# Reading a nanobody interface with an antibiotic biosynthesis monooxygenase

The target is an antibiotic biosynthesis monooxygenase from Pseudonocardiales.

Target sequence: MAIVVRAELRIAPGTREEFLKAATALTDAAAKEAGTLRYDWYTSDDPTEFVVIEEYADPDAALAHNQNCAVLLRRIGKVAEITSADLHGYLGPTLEAWVAERSFAHAYSPLG

Starting nanobody, numbered sequentially along its chain: EVQLVESGGGLVQAGGSLRLSCVASGIDIGDTAMAWYRQPPGNERDWVATIFDDKTEYADSVKGRFTVSRDNAKNTLYLQMNSLEPEDTATYYCWDIKFNIWGQGTLVTVSS

Modelled complex:
């Protein structure tokens, strides 16, 4: 069961170059992960605002991405804050716990 | 409750120095990216400096003259401003990425 994530991020001023280097490295790493089906970054008129859309084959694939990219995700966390995260699918207990611990995060179950 | 309180502003002659302080409560400044902004009279708020992890970034207009630092034991962010110019006249604000909040500001006036 696929997991689809849309996350919004705010970056600290003056850190755009460092953020983009880490985001590009994440995209390159995600492209090599068998269970990561989509990993796309988007920007807006506000140069500090970014969106990422991620798709994983299943919850284990999402967890594998987090493990594989732990260093890069920590680099992102030094210059960025997640302001919103919507996770769609049957998340499993680990991702459900992640959402429950974070007021910016919301889980959505499949309709059927 | 998270609060940021700036202080240390005042009147100074061109070529002089000031040190601004921002005392934070309700947040650990050592674990978050923080920045200084300034708002010249009648103008928009401009980015000045950012500190994140063990790194700093500066706007070109202040590079070499201003130094951002923090004292984690006092939960205080600093801006050391040297070689002040009349163009540095502004209300200075500190900002944190985690809650996206501002202090009340402290006025710096640089006379020629």
């Amino acid at each position: 069961m696929a997991i689809v994530v849309r996350a919004e991020l705010r970056i600290a001023p003056g850190t755009r170059e460092e953020f983009l280097k880490a985001a590009t490295a994440l995209t390159d790493a995600a492209a090599k992960e068998a269970g990561t089906l989509r990993y796309d970054w988007y920007t807006s008129d506000d140069p500090t605002e970014f969106v990422v859309i991620e798709e994983y084959a299943d919850p284990d694939a999402a967890l594998a991405h987090n493990q594989n990219c732990a260093v890069l995700l920590r680099r992102i966390g030094k210059v960025a804050e997640i302001t919103s995260a919507d996770l769609h699918g049957y998340l499993g207990p680990t991702l459900e716990a992640w959402v429950a611990e974070r007021s910016f995060a919301h889980a959505y179950s499949p309709l059927g | 409750e998270v609060q940021l309180v700036e202080s240390g502003g005042g009147l100074v002659q061109a070529g002089g120095s000031l040190r601004l302080s921002c005392v934070a409560s309700g947040i650990d400044i050592g674990d978050t990216a923080m920045a200084w902004y300034r708002q010249p009279p009648g103008n928009e708020r401009d980015w000045v400096a950012t500190i994140f992890d063990d790194k700093t970034e500066y706007a070109d207009s202040v590079k070499g003259r201003f130094t951002v630092s923090r004292d984690n034991a006092k939960n205080t962010l600093y801006l050391q401003m040297n070689s002040l110019e009349p163009e540095d006249t502004a209300t200075y604000y500190c900002w944190d990425i985690k809650f996206n909040i501002w202090g009340q500001g402290t006025l710096v006036t640089v006379s020629s």

Every structure and outcome described here is a prediction, and none comes from measurement.

## The CDR1 and CDR2 loops at target Pro13 and Lys78

The first trial makes two swaps in the binder's CDR1, Ala33Val and Ala35Tyr, and the modelled interaction gets much weaker. In the starting design, Ala35 rests against target Pro13, while Ala33 grazes target Ala12 and Lys78. The variant cannot be placed reliably on the target, so its contacts are unknown. Larger side chains may crowd this surface, though the trial cannot separate the two swaps. The starting sequence remains the working design, against which the next trial is compared.

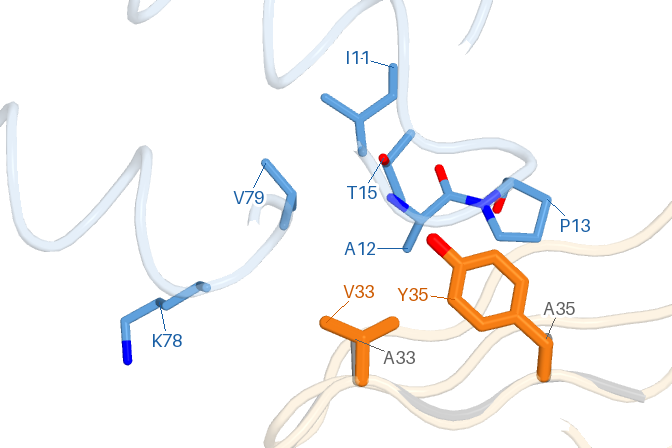
Ala33Val and Ala35Tyr are laid onto the earlier pose, with old side chains in gray, new ones in orange and target residues, including Ala12, Pro13 and Lys78, in blue. In every panel, a dashed line is a polar contact in that particular model; the text counts only contacts that most of the models share.

Asp53Arg, in CDR2, is expected to reduce affinity sharply. Asp53 lies against target Lys78 and forms a salt bridge with it, whereas the arginine variant has no dependable binding pose. The likely reason is that arginine replaces an attraction with a repulsion between positive charges. Asp53 stays.

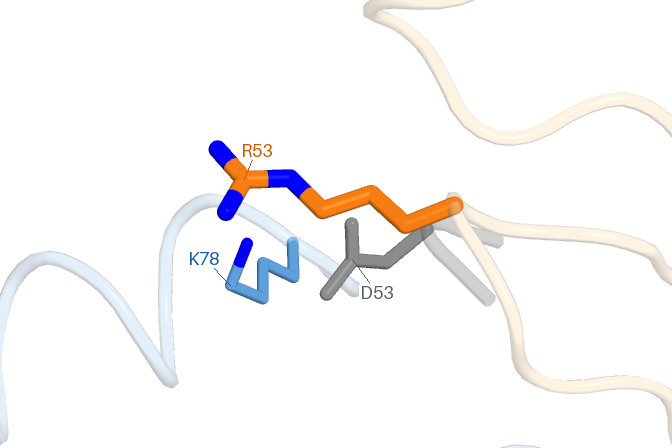
Asp53Arg is superimposed on the earlier pose beside target Lys78.

## The binder's lysines at the rim

With Lys98Leu in CDR3, the modelled interaction becomes far weaker. Lys98 only brushes target Arg10 and Glu81, and leucine makes no lasting contact. Elsewhere, binder Ala35 leaves target Pro13, Asp53 stops packing against target Lys78, and Ile97 loses its backbone hydrogen bond to target Arg10. New hydrogen bonds, from binder Ala33 to the target's Lys78 backbone and from binder Asn100 to target Arg10, apparently do not compensate. A residue with little direct contact may still influence how the whole binder sits.

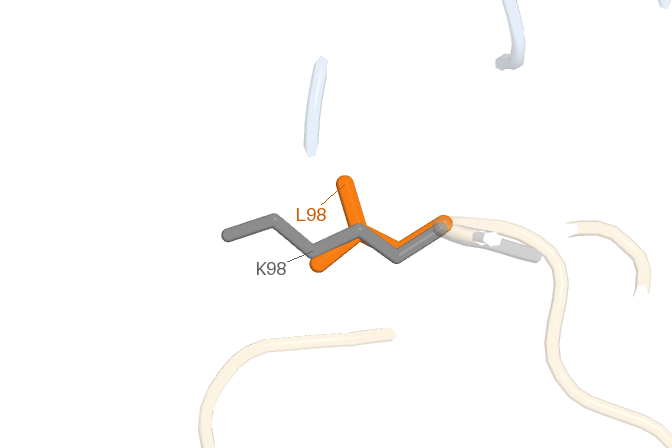
Lys98Leu is shown with the old binder laid onto the new pose and no target residue near enough to draw.

Lys98Ser is expected to reduce affinity. Serine lightly touches target Gly77 and Glu81, and the binder loses the same contacts at Ala35, Asp53 and Ile97 as it does with leucine. The Ala33 backbone bond appears again, and Ile97 gains packing against target Val79. A small polar group seems less damaging here than leucine, but it does not substitute for lysine.

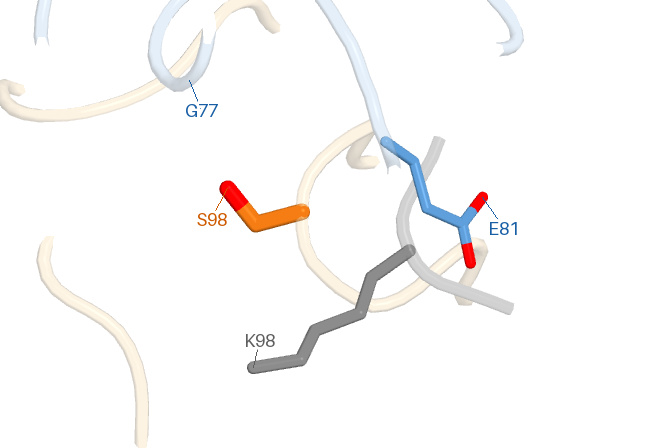
Lys98Ser appears with target Gly77 and Glu81.

The next trial, Lys55Glu in CDR2, leaves predicted affinity about the same. Lys55 forms a salt bridge with target Glu18, while the glutamate has no persistent partner. That bridge therefore seems to contribute little, perhaps because either side chain can be satisfied by water. Compare binder position 53, where reversing the charge is costly: a salt bridge's presence does not tell you its worth. The working design keeps Lys55.

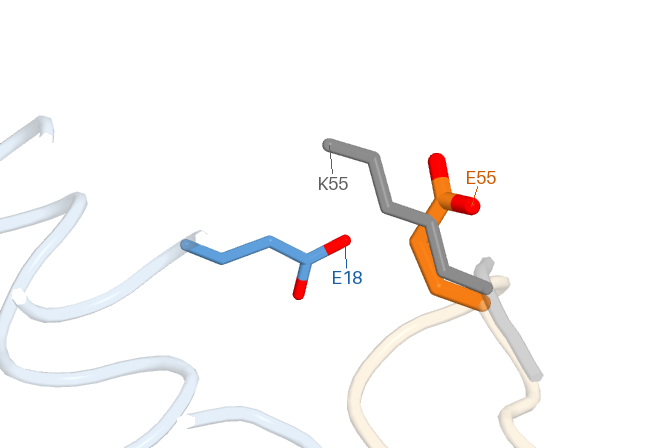
Lys55Glu is drawn alongside target Glu18.

Back in CDR3, Lys98Asn weakens the modelled interaction. Asparagine skims target Gly77, Ala80 and Glu81, and binder Ala33 again gains its backbone bond. All three replacements for Lys98 lose the packing of Ala35 against target Pro13 and the bond from Ile97 to target Arg10. Lysine may help position the loop, possibly through attraction to target Glu81, and it is retained.

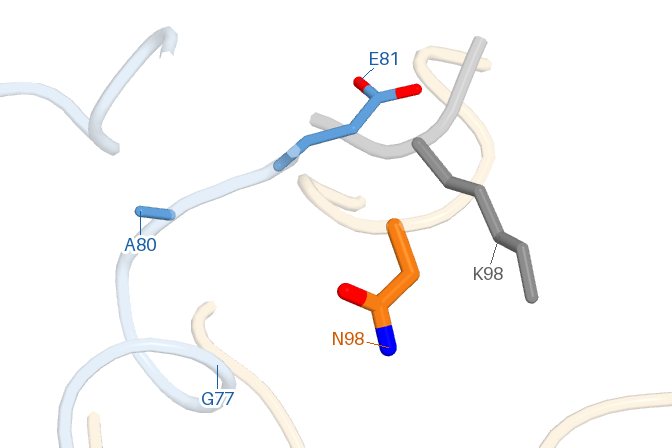
Lys98Asn is shown near target Gly77, Ala80 and Glu81.

## Around target Gly77, Glu81 and Arg10

Thr32Gln, in CDR1, is expected to enhance affinity. Threonine has no stable contact with the target, but the longer glutamine hydrogen-bonds to the backbone of target Gly77 and to target Glu81. Its amide can donate hydrogen bonds, which suits both a backbone carbonyl and a carboxylate.

Other binder residues engage too. Asp31 gains a salt bridge with target Lys78, Ala33 bonds backbone to backbone with that same lysine, and Ile97 meets target Val79. Glutamine plausibly anchors CDR1 against the end of this target helix. Gln32 joins the working design.

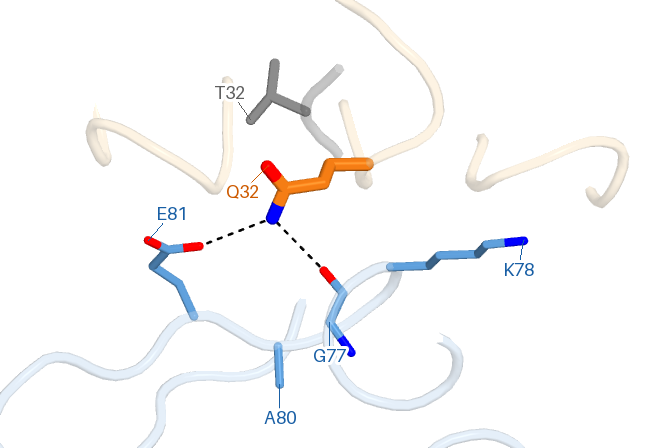
Thr32Gln is shown with target Gly77, Lys78, Ala80 and Glu81.

The CDR3 swap Asn100His makes the modelled interaction much weaker. Asparagine simply rests against target Arg10, whereas histidine hydrogen-bonds to target Arg10 and Glu81 and presses against the latter. However, binder Gln32 loses its bonds to target Gly77 and Glu81, and Asp31 loses its bridge to target Lys78. The local gains seem to come at the expense of the CDR1 anchor, so judge a swap across the whole interface.

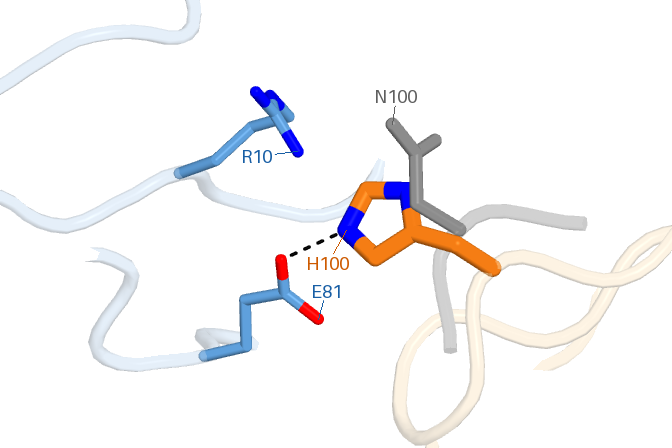
Asn100His appears beside target Arg10 and Glu81.

Lys55Met and Trp95Leu together are expected to reduce affinity greatly. Before the swaps, Lys55 pairs with target Glu18 and Trp95 covers target Ala12 and Pro13. Afterwards no trustworthy pose emerges. Since position 55 tolerates glutamate, suspicion falls on losing the broad tryptophan ring, a good partner for proline, but Trp95Leu is not tested alone. Neither swap is kept.

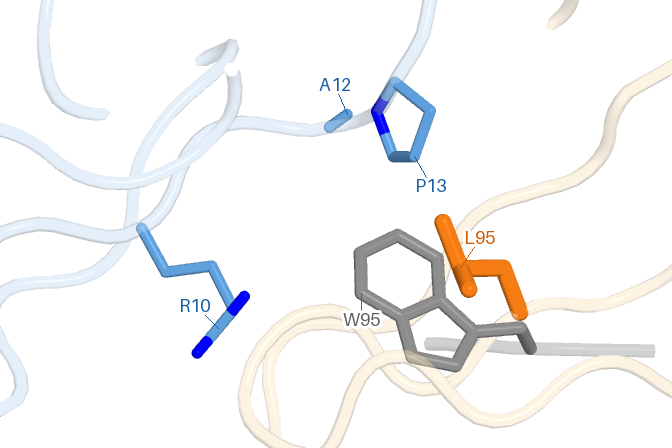
Trp95Leu is drawn with target Arg10, Ala12 and Pro13.

With Asn100Lys, the modelled interaction gets weaker. The residue trades its contact with target Arg10 for packing and a salt bridge at target Glu81. Binder Gln32 again loses its hydrogen bonds, and Ile97 loses its backbone bond to target Arg10. Histidine and lysine both engage target Glu81 from position 100, which suggests that they compete with Gln32 for it. Asn100 stays.

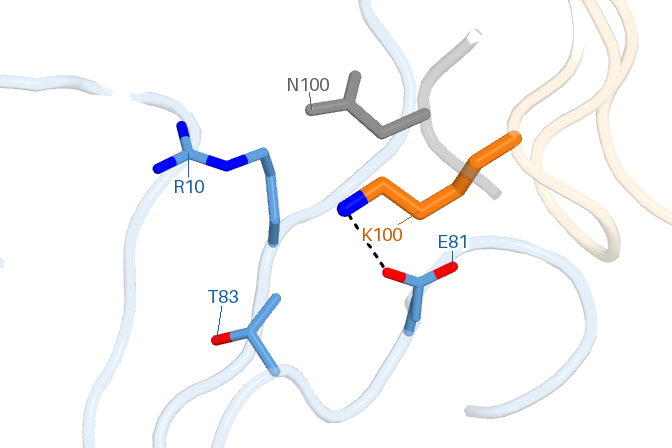
Asn100Lys is shown among target Arg10, Glu81 and Thr83.

## CDR2 between target Glu18 and Lys78

Asp53Glu is expected to reduce affinity. The charge is unchanged, but the side chain is one methylene longer. Where aspartate pairs with target Lys78, glutamate ends up near the negatively charged target Glu18. Binder Gln32 also gains packing against target Lys78 while losing its bond to target Glu81. With opposite target charges so close by, reach appears to matter along with charge, and the working design keeps aspartate.

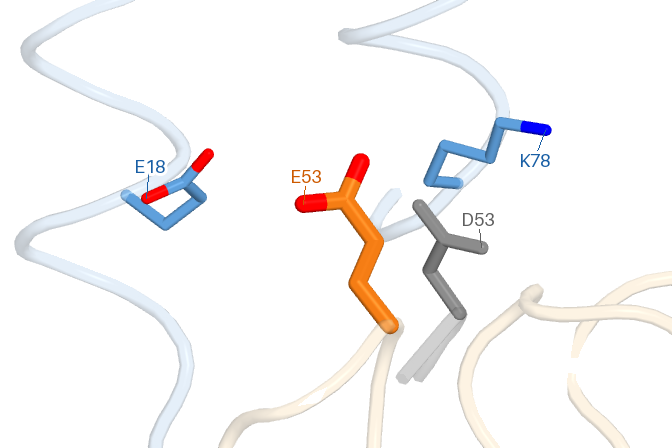
Asp53Glu appears with target Glu18 and Lys78.

The next trial combines Asp28Thr in CDR1 with Phe52Trp in CDR2, and the modelled interaction gets stronger. Neither residue at position 28 holds a contact with the target. Trp52 lies against target Thr15, Glu18 and Val79, just as phenylalanine does. Its larger ring may cover that patch more fully, but the unchanged partners do not explain the gain, and removing the charge at position 28 could also matter. Both swaps enter the working design.

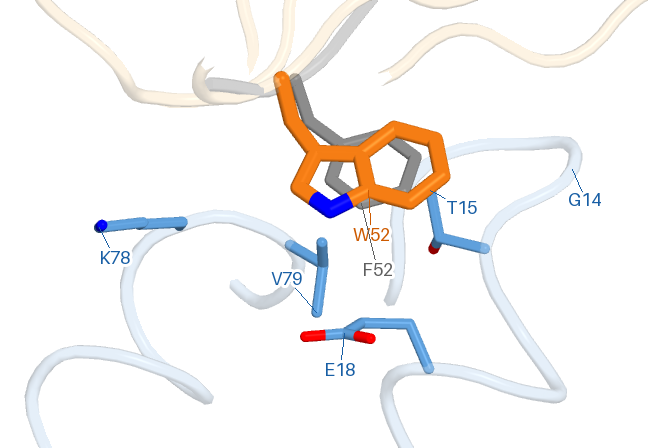
Phe52Trp is shown with target residues including Thr15, Glu18 and Val79.

A large drop in affinity is expected from Asp53Phe with Glu57Asp. Phe53 leans on target Arg75 and Lys78 but cannot form aspartate's salt bridge, while the shorter Asp57 still meets target Gly14. Binder Trp52 gains contact with that glycine, Lys55 comes near the like-charged target Arg75, and Gln32 loses its bond to target Gly77. Poorer charge pairing is a plausible cause, though neither swap is isolated. Both are set aside.

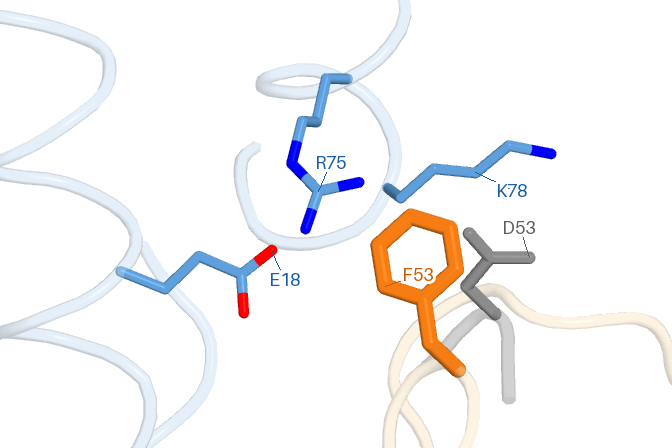
Asp53Phe is drawn near target Glu18, Arg75 and Lys78.

Thr50Tyr weakens the modelled interaction severely. Threonine hydrogen-bonds to the backbone of target Pro13, and the tyrosine variant finds no convincing placement. Both side chains carry a hydroxyl, but tyrosine holds it at the far end of a rigid ring, probably overshooting the partner and crowding the target loop. Thr50 remains.

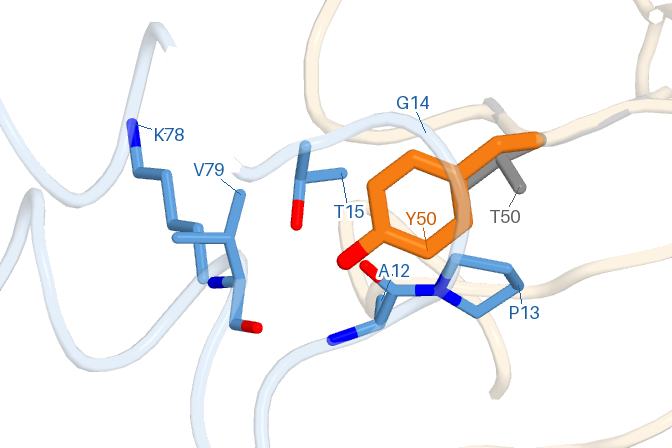
Thr50Tyr is laid onto the earlier pose near target Ala12, Pro13, Gly14 and Thr15.

## CDR3 across target Arg10 and Val79 to Glu81

Ile97Leu is expected to enhance affinity. In the working design at this point, Ile97 sits against target Ala12, Val79, Ala80 and Glu81, and no longer shows its earlier bond to target Arg10. Leucine keeps those partners, adds packing against Arg10 and restores the backbone hydrogen bond. Binder Ala35 also regains contact with target Pro13.

The two side chains are the same size, but leucine branches one carbon farther from the backbone, which may let the main chain settle more comfortably against the target. Leu97 is carried forward.

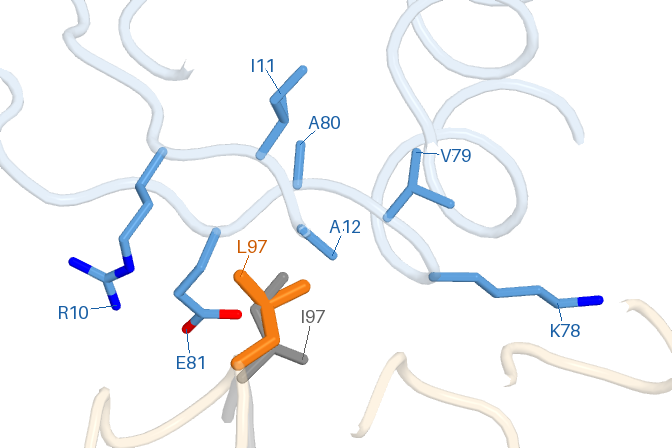
Ile97Leu is shown with target residues including Arg10, Ala12, Val79, Ala80 and Glu81.

After Asn100Gln, the modelled interaction is essentially unchanged. Glutamine rests against target Arg10 as asparagine does, although binder Leu97 loses its backbone bond to that arginine. Unlike histidine and lysine, this neutral amide leaves the Gln32 bonds intact, which may be why it is tolerated. The result also cautions against crediting leucine's advantage to its backbone bond alone. The working design retains Asn100.

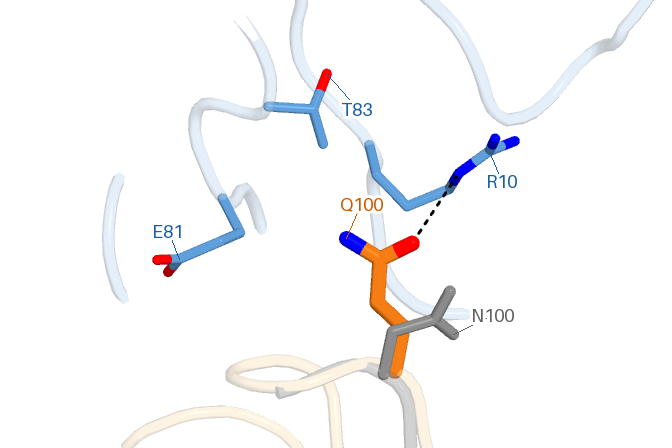
Asn100Gln appears with target Arg10, Glu81 and Thr83.

Pairing Asp53Gln with Leu97Tyr is expected to reduce affinity substantially. Gln53 gives up the salt bridge to target Lys78 and only grazes target Glu18. Tyr97 keeps most of leucine's partners but loses both the packing and the bond at target Arg10. Binder Gln32 loses its hydrogen bonds and Ala35 leaves target Pro13, while Lys55 recovers a bridge to target Glu18 that has lapsed in the working design. The missing charge, the bulkier ring or both could be responsible, and neither swap is adopted.

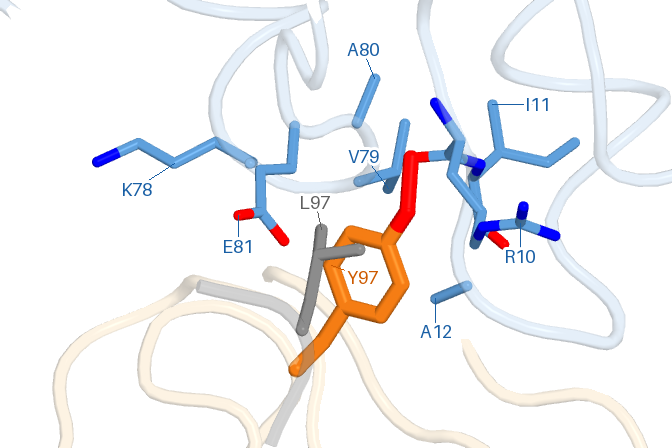
Leu97Tyr is drawn with target residues including Arg10, Ala12, Val79 and Glu81.

## The CDR1 face at target Ala12, Pro13 and Lys78

With Asp31Glu and Ala35Met, the modelled interaction gets far weaker. Asp31 forms a salt bridge with target Lys78, which glutamate scarcely reaches. Met35 touches target Ala12 as well as Pro13, but binder Trp95 loses contact with both, and Tyr37 parts from the proline. The bridge from binder Lys55 to target Glu18 reappears. Methionine may be displacing the aromatic residues, though its effect cannot be separated from that of Glu31. The working design is unchanged.

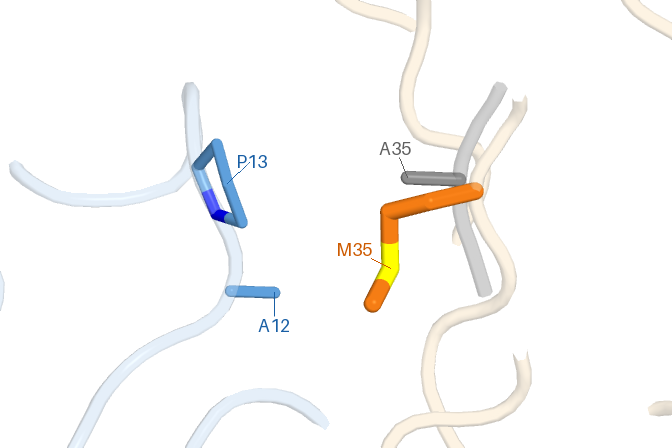
Ala35Met is shown beside target Ala12 and Pro13.

Ala33Val, now on its own, is expected to reduce affinity sharply. Alanine makes a backbone-to-backbone hydrogen bond with target Lys78, whereas valine has only glancing contact with target Ala12 and Lys78. Binder Asp31 loses its hold on that lysine, and Gln32 loses its bond to target Gly77. Binder Trp52 and Lys55 gain polar contacts with target Glu18, apparently too little in return. Valine's branched side chain probably holds CDR1 away from the helix. This swap could account for the first trial's result, leaving the effect of Ala35Tyr unknown.

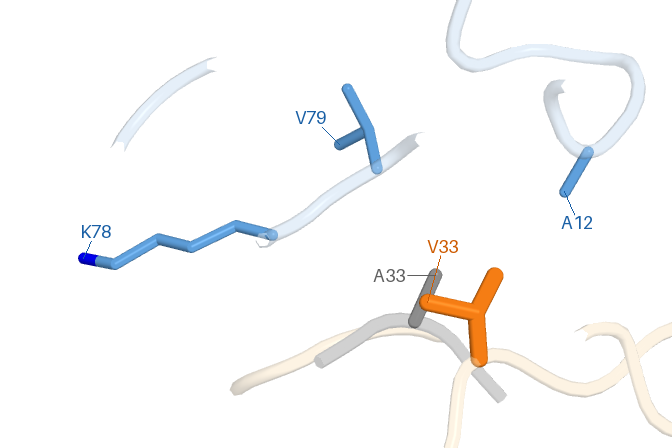
Ala33Val appears with target Ala12, Lys78 and Val79.

## The whole interface

The best design overall carries Asp28Thr, Thr32Gln, Phe52Trp and Ile97Leu. Its modelled interaction is much stronger than that of the starting nanobody, and its interface is predicted with confidence.

Final sequence: EVQLVESGGGLVQAGGSLRLSCVASGITIGDQAMAWYRQPPGNERDWVATIWDDKTEYADSVKGRFTVSRDNAKNTLYLQMNSLEPEDTATYYCWDLKFNIWGQGTLVTVSS

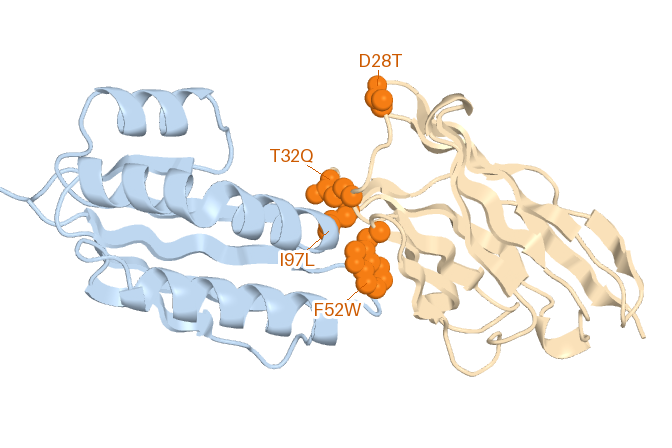
The final complex shows the target in pale blue and the binder in pale orange, with side chains that differ from the start as orange spheres.

Around the target's Ala12 to Thr15 loop, the predictions favor aromatic surfaces interspersed with small residues. Binder Tyr37, Trp47 and Trp95 gather around target Pro13, with a compact Ala35 beside it and Thr50 bonding to its backbone. Trp52 covers target Thr15, Glu18 and Val79, although its benefit is seen only together with Thr28.

Along target Gly77 to Glu81, they favor polar groups of the right reach: short acidic side chains at binder positions 31 and 53 for target Lys78, glutamine at 32 for target Gly77 and Glu81, and alanine at 33 so the backbones can meet. In CDR3, they prefer leucine at 97 to span target Arg10 and Val79 to Glu81, lysine at 98, and a neutral amide at 100. The salt bridge from position 55 appears dispensable.

The predictions argue against added bulk at binder positions 33 and 50, and less certainly against bulk at 35 or a smaller residue at 95. They also disfavor lengthening Asp53 or reversing its charge, and reaching for target Glu81 from position 100 at the cost of the Gln32 hydrogen bonds.